The starting design was a 126-residue nanobody modelled against a DUF469 domain-containing protein from the Telluria group. Its CDR1, CDR2 and framework lay along a target helix, while CDR3 reached between that helix and a neighbouring strand.

Target sequence: MSRSHHRANRRQRKKMHLGEFQELGFMVDAKLAAGQDEAQRDSLLYRFLLEAIEANGLAFGGGMNSDFSGFVVSDKAYGKVEERHRELVRAWLEGQDALQQVQVGELRDAWYGWG

Starting nanobody: QVQLQESGGGLVQAGGSLRLSCAASGGTFSSLRLAWFRQAPGKAREFAAGIGWSGSSTDYEDSVKGRFTISRDNAKNTMYLQMNSLKPEDTAVYYCAAVDSVGDGSGGFGIYKLYWGKGTQVTVSS

Predicted complex (target, then binder):
């Protein structure tokens, strides 16, 4: 007997990160103010990770070349990233005199939503 | 998994000096960004000094500039904090911290992770 149509069951949804197992994330982008060097950028990273990211059950990834940019997702499989997390991260970034032009992106699907 | 162990804390009179050490294991030490944080009684943990993976880039919290010197010896997998001209307000638990970039399996970039030691007490008496 062939199955031509069916909804994805719970196990399939969990494996594919669909429905109740969707994981969300968002991009952040900010520019270092003039006069900030590599060590001062690193100091911002330590504080960002401690105070805004890991304290809230989040993870941050991306490159730290000359700009403060990357993506934010949950630090747990199937964890929930919500609008409140965007606001917490935005508030932290906007509170830093060393950062300018802070942009915090919309919530997007972390597995399928970057294309 | 990076593991960090501080040593060298103790009781010292104001104006004195101490040298803290942080031994690291369980990772690639030369690729770590390293820092000292401190936590005074009843306060949040705060950045004190940081050093880049090569040892040439350093940064200091304003209250410790000129008095504290961070360094690293990649051959010994050890970071140091030389603390001179100590003041009572330097009294805190000092924590070694490391940031490493851990790949996410998709290549091209990584997730940043903070690792902490257990802390070493520094007490500066007046």
């Amino acid at each position: 007997m062939s199955r031509s149509h069916h909804r994805a069951n719970r196990r399939q949804r969990k494996k594919m990160h669909l429905g109740e197992f969707q994981e969300l994330g968002f991009m952040v982008d900010a520019k270092l103010a003039a006069g900030q060097d590599e060590a001062q950028r690193d100091s911002l990273l330590y504080r960002f990770l401690l105070e805004a990211i890991e304290a809230n059950g989040l993870a941050f990834g991306g490159g730290m070349n000359s700009d403060f940019s990357g993506f934010v997702v949950s630090d747990k499989a199937y964890g929930k990233v919500e609008e409140r997390h965007r606001e917490l991260v935005r508030a932290w970034l906007e509170g830093q005199d060393a950062l300018q032009q802070v942009q915090v992106g919309e919530l997007r699907d972390a597995w399928y939503g970057w294309g | 998994q990076v593991q960090l162990q501080e040593s060298g804390g103790g009781l010292v009179q104001a104006g004195g000096s101490l040298r803290l050490s942080c031994a690291a294991s369980g990772g690639t030490f030369s690729s770590l960004r390293l820092a000292w944080f401190r936590q005074a009684p009843g306060k949040a943990r705060e950045f004190a000094a940081g050093i880049g993976w090569s040892g040439s880039s350093t940064d200091y919290e304003d209250s410790v500039k000129g008095r504290f010197t961070i360094s690293r010896d990649n051959a010994k997998n050890t970071m140091y904090l030389q603390m001179n001209s100590l003041k009572p307000e330097d009294t805190a638990v000092y924590y070694c911290a490391a940031v490493d970039s851990v790949g996410d399996g998709s290549g091209g970039f990584g997730i940043y992770k903070l690792y902490w030691g257990k802390g070493t007490q520094v007490t500066v008496s007046s």

All structures and binding effects here are computed predictions, not experimental findings. Residues are numbered sequentially along each chain, without an antibody scheme.

The helix presented Tyr46, Leu49 and Leu50 to hydrophobic binder residues, including Phe37, Val99 and Leu114. Binder Arg33 formed a salt bridge with target Asp42, and binder Tyr112 paired its backbone with that of Phe60 in the target strand.

The first step changed arginine 33 to serine and glycine 110 to alanine. As a variant of the starting design, this was a stronger predicted binder, and it became the current lead. In CDR1, Ser33 replaced the salt bridge to target Asp42 with a hydrogen bond, and its backbone bonded to target Tyr46. In CDR3, Ala110 kept the backbone bond to target Gly62 and may have stiffened the loop. Either mutation could have supplied the gain.

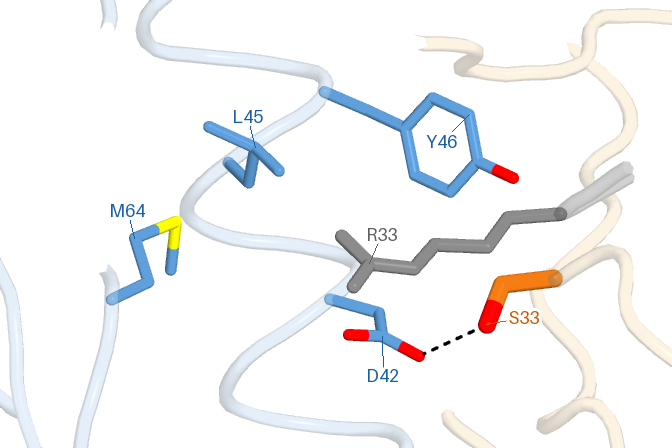
Arginine 33 (gray) to serine (orange), beside target Asp42, Leu45 and Tyr46 (blue). Only one of the repeated predictions is pictured each time, with dashes for its possible hydrogen bonds; some don't hold up in repeat predictions, and the text doesn't count them.

Once serine 57 to aspartate and isoleucine 111 to aspartate were in the sequence, predicted affinity was far lower. Ser57 had bonded to the backbone of target Ala39, and Ile111 had rested against target Phe60. No reliable pose emerged, but carboxylates would plausibly suit neither the acidic start of the helix nor an aromatic surface.

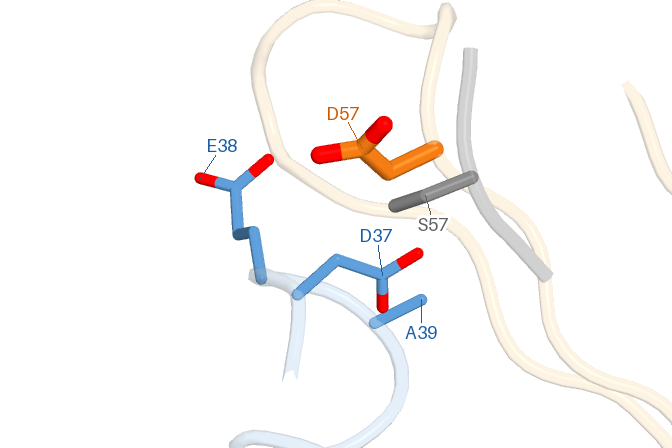
Serine 57 to aspartate, near target Asp37, Glu38 and Ala39.

Glycine 52 to isoleucine and glycine 105 to glutamate, checked in silico, looked like an upgrade and were kept. Gly52 in CDR2 had only grazed target Asp42, whereas Ile52 packed against target Glu38 and Ala39. Position 105 made no lasting contact before or after, so the added packing was the likelier cause.

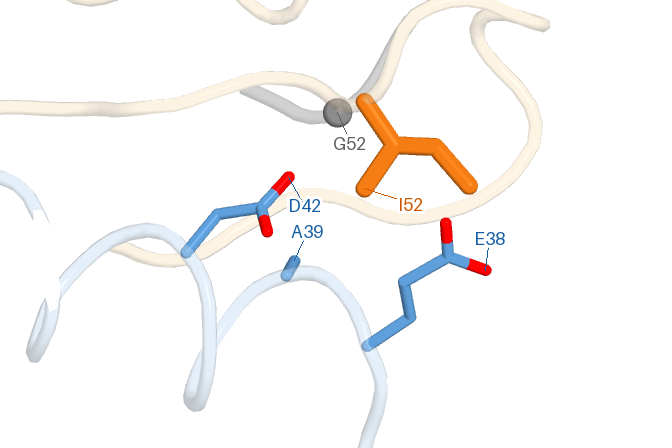
Glycine 52 to isoleucine, beside target Glu38, Ala39 and Asp42.

The predicted consequence of threonine 58 to valine and alanine 97 to leucine was greatly weakened binding. Position 58 stayed peripheral, but Leu97 pressed against target Tyr46, which lost its hydrogen bonds to the backbone of binder Ser33 and Leu34. The larger side chain may have nudged the ring out of place.

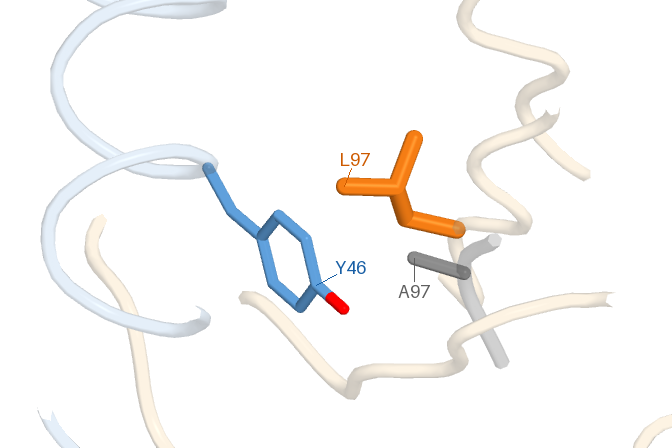
Alanine 97 to leucine, beside target Tyr46.

The next step combined serine 57 to proline, threonine 58 to serine, aspartate 59 to tryptophan and leucine 114 to tyrosine. This variant of the current lead was predicted to be a far weaker binder and could not be placed with confidence. Asp59 had hydrogen-bonded to target Ser43, and Leu114 had nestled among target Tyr46, Leu49, Leu50 and Glu54. Bulky rings may have disrupted both sites, although no mutation was tested alone.

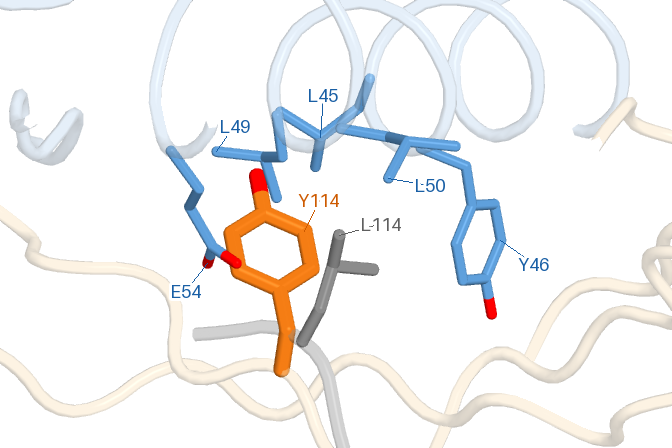
Leucine 114 to tyrosine, laid onto the earlier pose near target Tyr46, Leu49, Leu50 and Glu54.

Once serine 33 to arginine and isoleucine 52 to glycine were introduced, modelled affinity was lower. Arg33 regained its salt bridge to target Asp42, but the backbone bond from position 33 to target Tyr46 disappeared, as did the packing of Ile52. The salt bridge apparently did not make up for these losses.

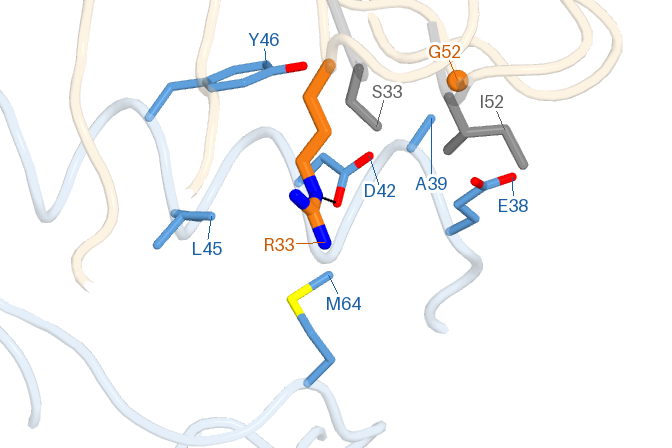
Serine 33 to arginine and isoleucine 52 to glycine, with target Glu38, Ala39, Asp42 and Tyr46.

Serine 57 to asparagine, phenylalanine 109 to leucine, tyrosine 112 to tryptophan and lysine 113 to arginine, checked together in silico, looked like a wash and were not kept. Asn57 preserved a hydrogen bond to target Asp37, and Trp112 still covered target Leu49, Phe60 and Gly61. Arg113 remained marginal, while Leu109 lost contact with target Phe71 and Trp114, suggesting that this packing was dispensable.

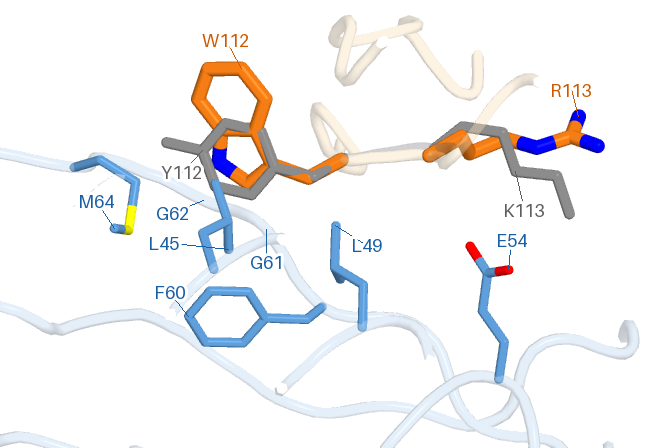
Tyrosine 112 to tryptophan and lysine 113 to arginine, near target Leu49, Glu54, Phe60 and Gly61.

The computed consequence of serine 33 to tyrosine and leucine 114 to arginine was much weaker binding. Without a trustworthy pose, the cause could only be inferred: tyrosine may have crowded target Asp42 and Tyr46, while arginine put a charge where leucine had covered target Leu49 and Leu50.

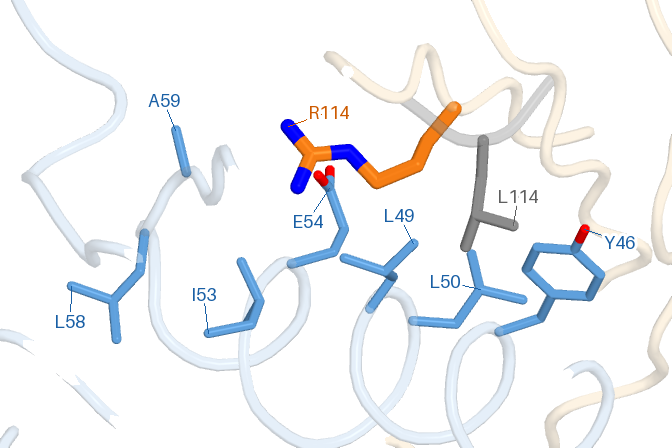
Leucine 114 to arginine, beside target Tyr46, Leu49, Leu50 and Glu54.

Another step joined serine 33 to arginine, tryptophan 53 to arginine, valine 102 to isoleucine and tyrosine 112 to phenylalanine. The variant was a stronger predicted binder and became the current lead. This time Arg33 held both the salt bridge to target Asp42 and the backbone bond to Tyr46, despite the like charge of target Arg41 nearby. Phe112 gave up a hydrogen bond to target Gly62 but added packing against it and Leu45, as befitted a largely nonpolar site. Arg53 scarcely reached the target and Ile102 made no stable contact, though credit could not be assigned to any one mutation.

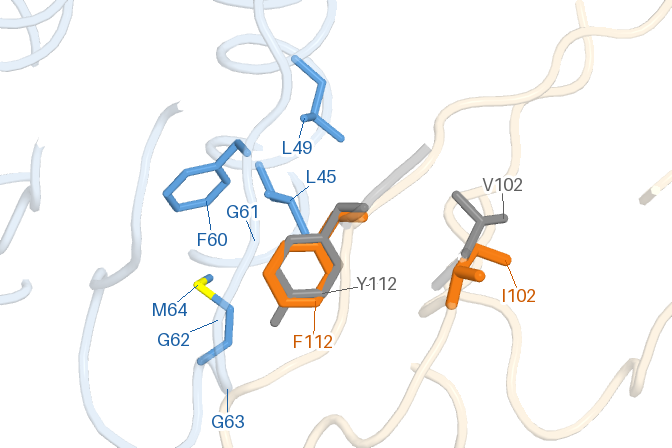
Tyrosine 112 to phenylalanine and valine 102 to isoleucine, with target Leu45, Leu49, Phe60 and Met64.

Once arginine 33 to histidine and valine 99 to leucine were in place, expected affinity was far lower. His33 offered target Asp42 a hydrogen bond instead of a salt bridge, and Leu99 shifted from target Leu49 to Leu45. Since serine had served at position 33 without a salt bridge, poor shape matching may have mattered as well as charge.

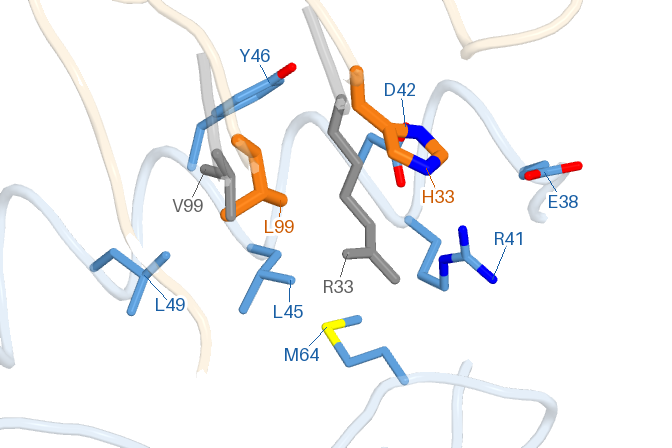
Arginine 33 to histidine and valine 99 to leucine, beside target Asp42, Leu45, Tyr46 and Leu49.

Alanine 35 to tyrosine, isoleucine 52 to tryptophan, aspartate 59 to tyrosine and valine 99 to leucine, checked in silico, looked like a severe downgrade. The new rings found contacts around target Glu38 and Asp42, but Arg33 lost packing, position 59 lost its bond to target Ser43, and Leu99 left target Tyr46 and Leu49. The added bulk seemed to displace better interactions.

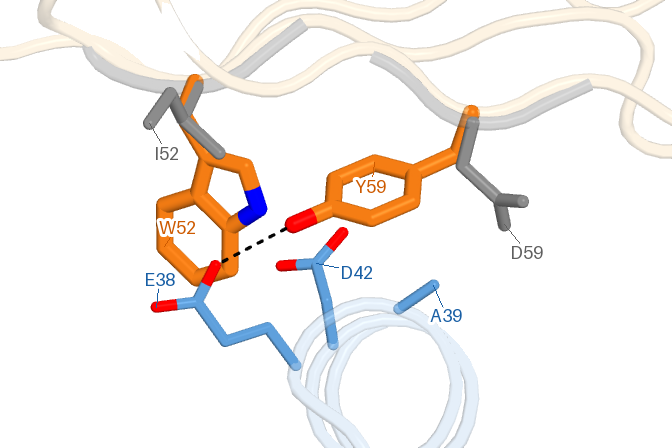
Aspartate 59 to tyrosine and isoleucine 52 to tryptophan, near target Glu38, Ala39 and Asp42, with the old binder laid onto the new pose.

The predicted consequence of arginine 33 to glutamine and phenylalanine 109 to threonine was weakened binding. Neutral Gln33 hydrogen-bonded to target Asp42 but lacked arginine's salt bridge, its packing against target Leu45 and its backbone bond to Tyr46. Thr109 gained contact with target Gly62 and Phe71, apparently too little to compensate.

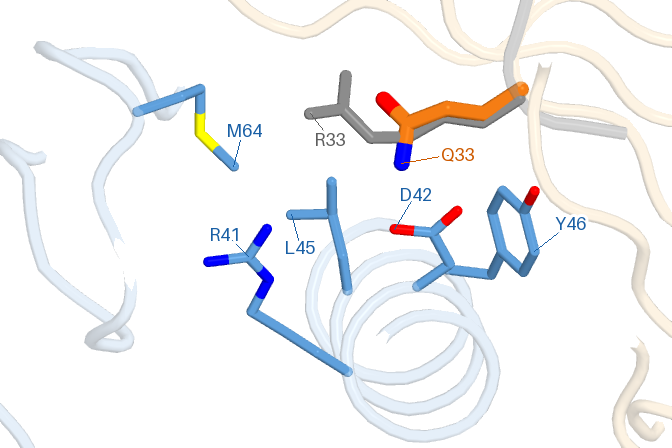
Arginine 33 to glutamine, beside target Arg41, Asp42, Leu45 and Tyr46.

As a variant of the current lead, glutamate 105 to arginine with alanine 110 to leucine was predicted to bind about equally well, and it was not adopted. Position 105 left target Gly63 for a salt bridge with target Glu23 and packing against Lys76 and Ala77. Leu110 kept the backbone bond to target Gly62. Exposed salt bridges compete with water, which may explain the lack of gain.

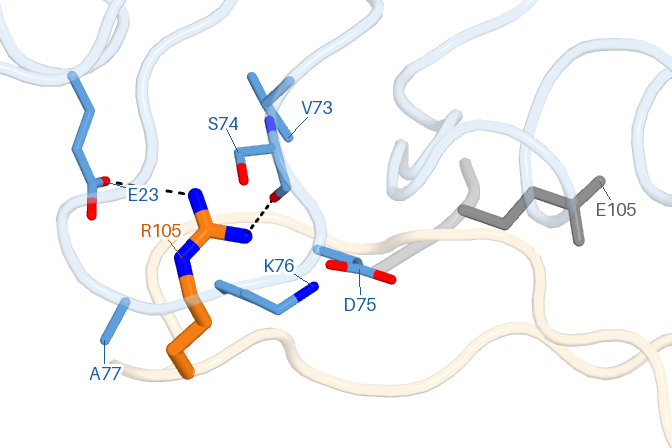
Glutamate 105 to arginine, near target Glu23, Lys76 and Ala77, with the old binder laid onto the new pose.

Once leucine 34 to glycine, serine 106 to glycine, glycine 108 to glutamate and alanine 110 to glycine were in the sequence, computed affinity was lower. Positions 34 and 110 kept their backbone bonds, although Ser57 lost its bond to target Asp37 and Glu105 left target Gly63. The contacts explained little; the glycines may have loosened the binder.

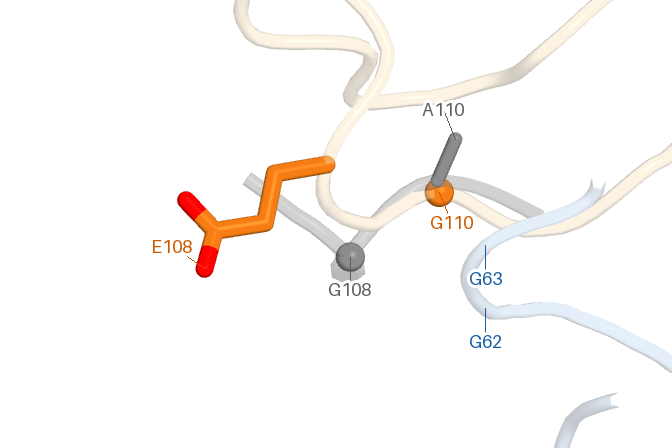
Alanine 110 to glycine and glycine 108 to glutamate, beside target Gly62 and Gly63.

Leucine 34 to isoleucine and glycine 108 to arginine, checked in silico, looked neutral and were set aside. Ile34 retained the backbone bond to target Tyr46. Arg108 reached the target's Ala110 and Trp111, bonding to their backbone, but lost packing at target Gly62 and Gly63 may have offset this.

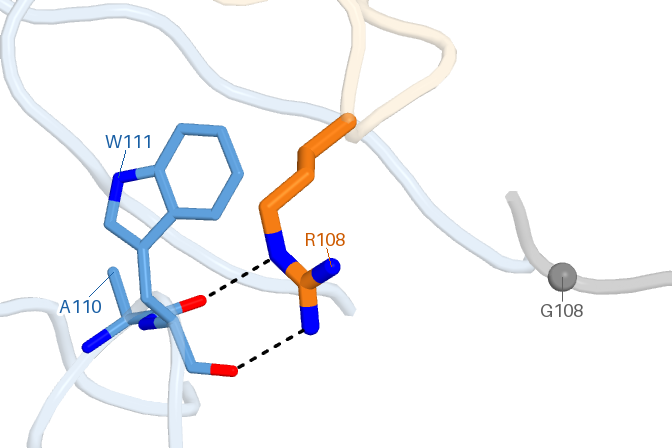
Glycine 108 to arginine, near target Ala110 and Trp111, with the old binder laid onto the new pose.

The modelled consequence of valine 99 to isoleucine, serine 106 to alanine, phenylalanine 109 to tyrosine and phenylalanine 112 to tyrosine was preserved binding, so the current lead stood. Unlike leucine, the β-branched Ile99 reached target Leu45 while holding both Tyr46 and Leu49. Tyr112 kept the backbone pairing with target Phe60, and positions 106 and 109 made little or no contact.

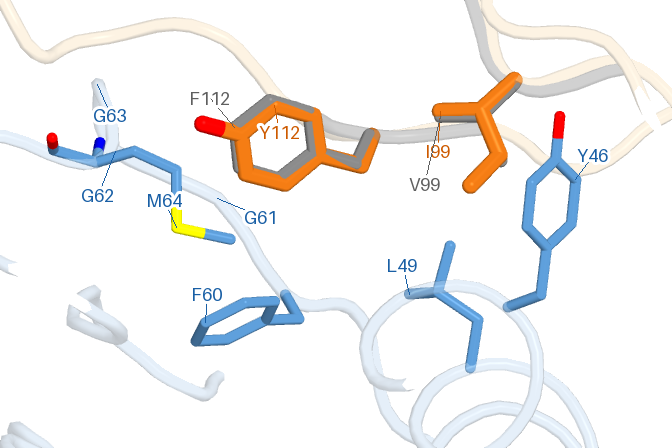
Phenylalanine 112 to tyrosine and valine 99 to isoleucine, with target Tyr46, Leu49, Phe60 and Met64.

The best design was therefore that of the ninth step, with a confidently modelled interface and far better predicted binding than the start. It carried Ile52, Arg53, Ile102, Glu105, Ala110 and Phe112, with Arg33 restored.

Final nanobody: QVQLQESGGGLVQAGGSLRLSCAASGGTFSSLRLAWFRQAPGKAREFAAGIIRSGSSTDYEDSVKGRFTISRDNAKNTMYLQMNSLKPEDTAVYYCAAVDSIGDESGGFAIFKLYWGKGTQVTVSS

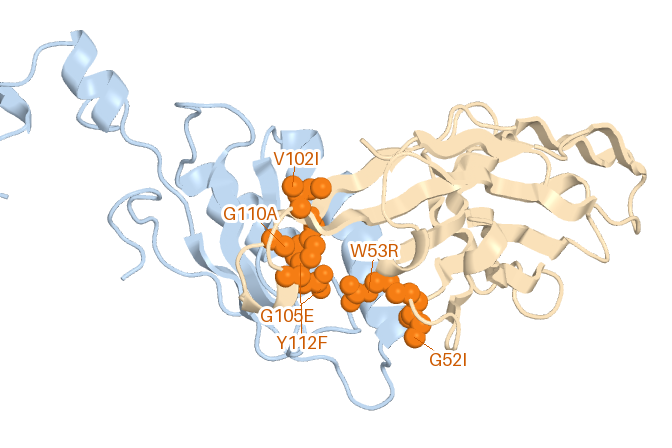
The final complex, with the target pale blue, the binder pale orange and side chains that differ from the start as orange spheres.

Overall, the predictions favored a close hydrophobic fit around target Tyr46, Leu49 and Leu50, supplied by binder Phe37, Phe47, Leu114, Trp116 and a β-branched residue at 99, with small residues at 35 and 97. At the target strand, they favored an aromatic ring at binder position 112 and backbone bonds to target Phe60 and Gly62. Near the start of the helix, they favored binder Ile52 for packing, Asp59 bonded to target Ser43, and arginine or serine at 33 engaging both target Asp42 and Tyr46. Combinations that crowded the helix with large side chains, put charge at binder positions 111 or 114, or added glycines were disfavored, and new contacts at the rim brought no predicted gain.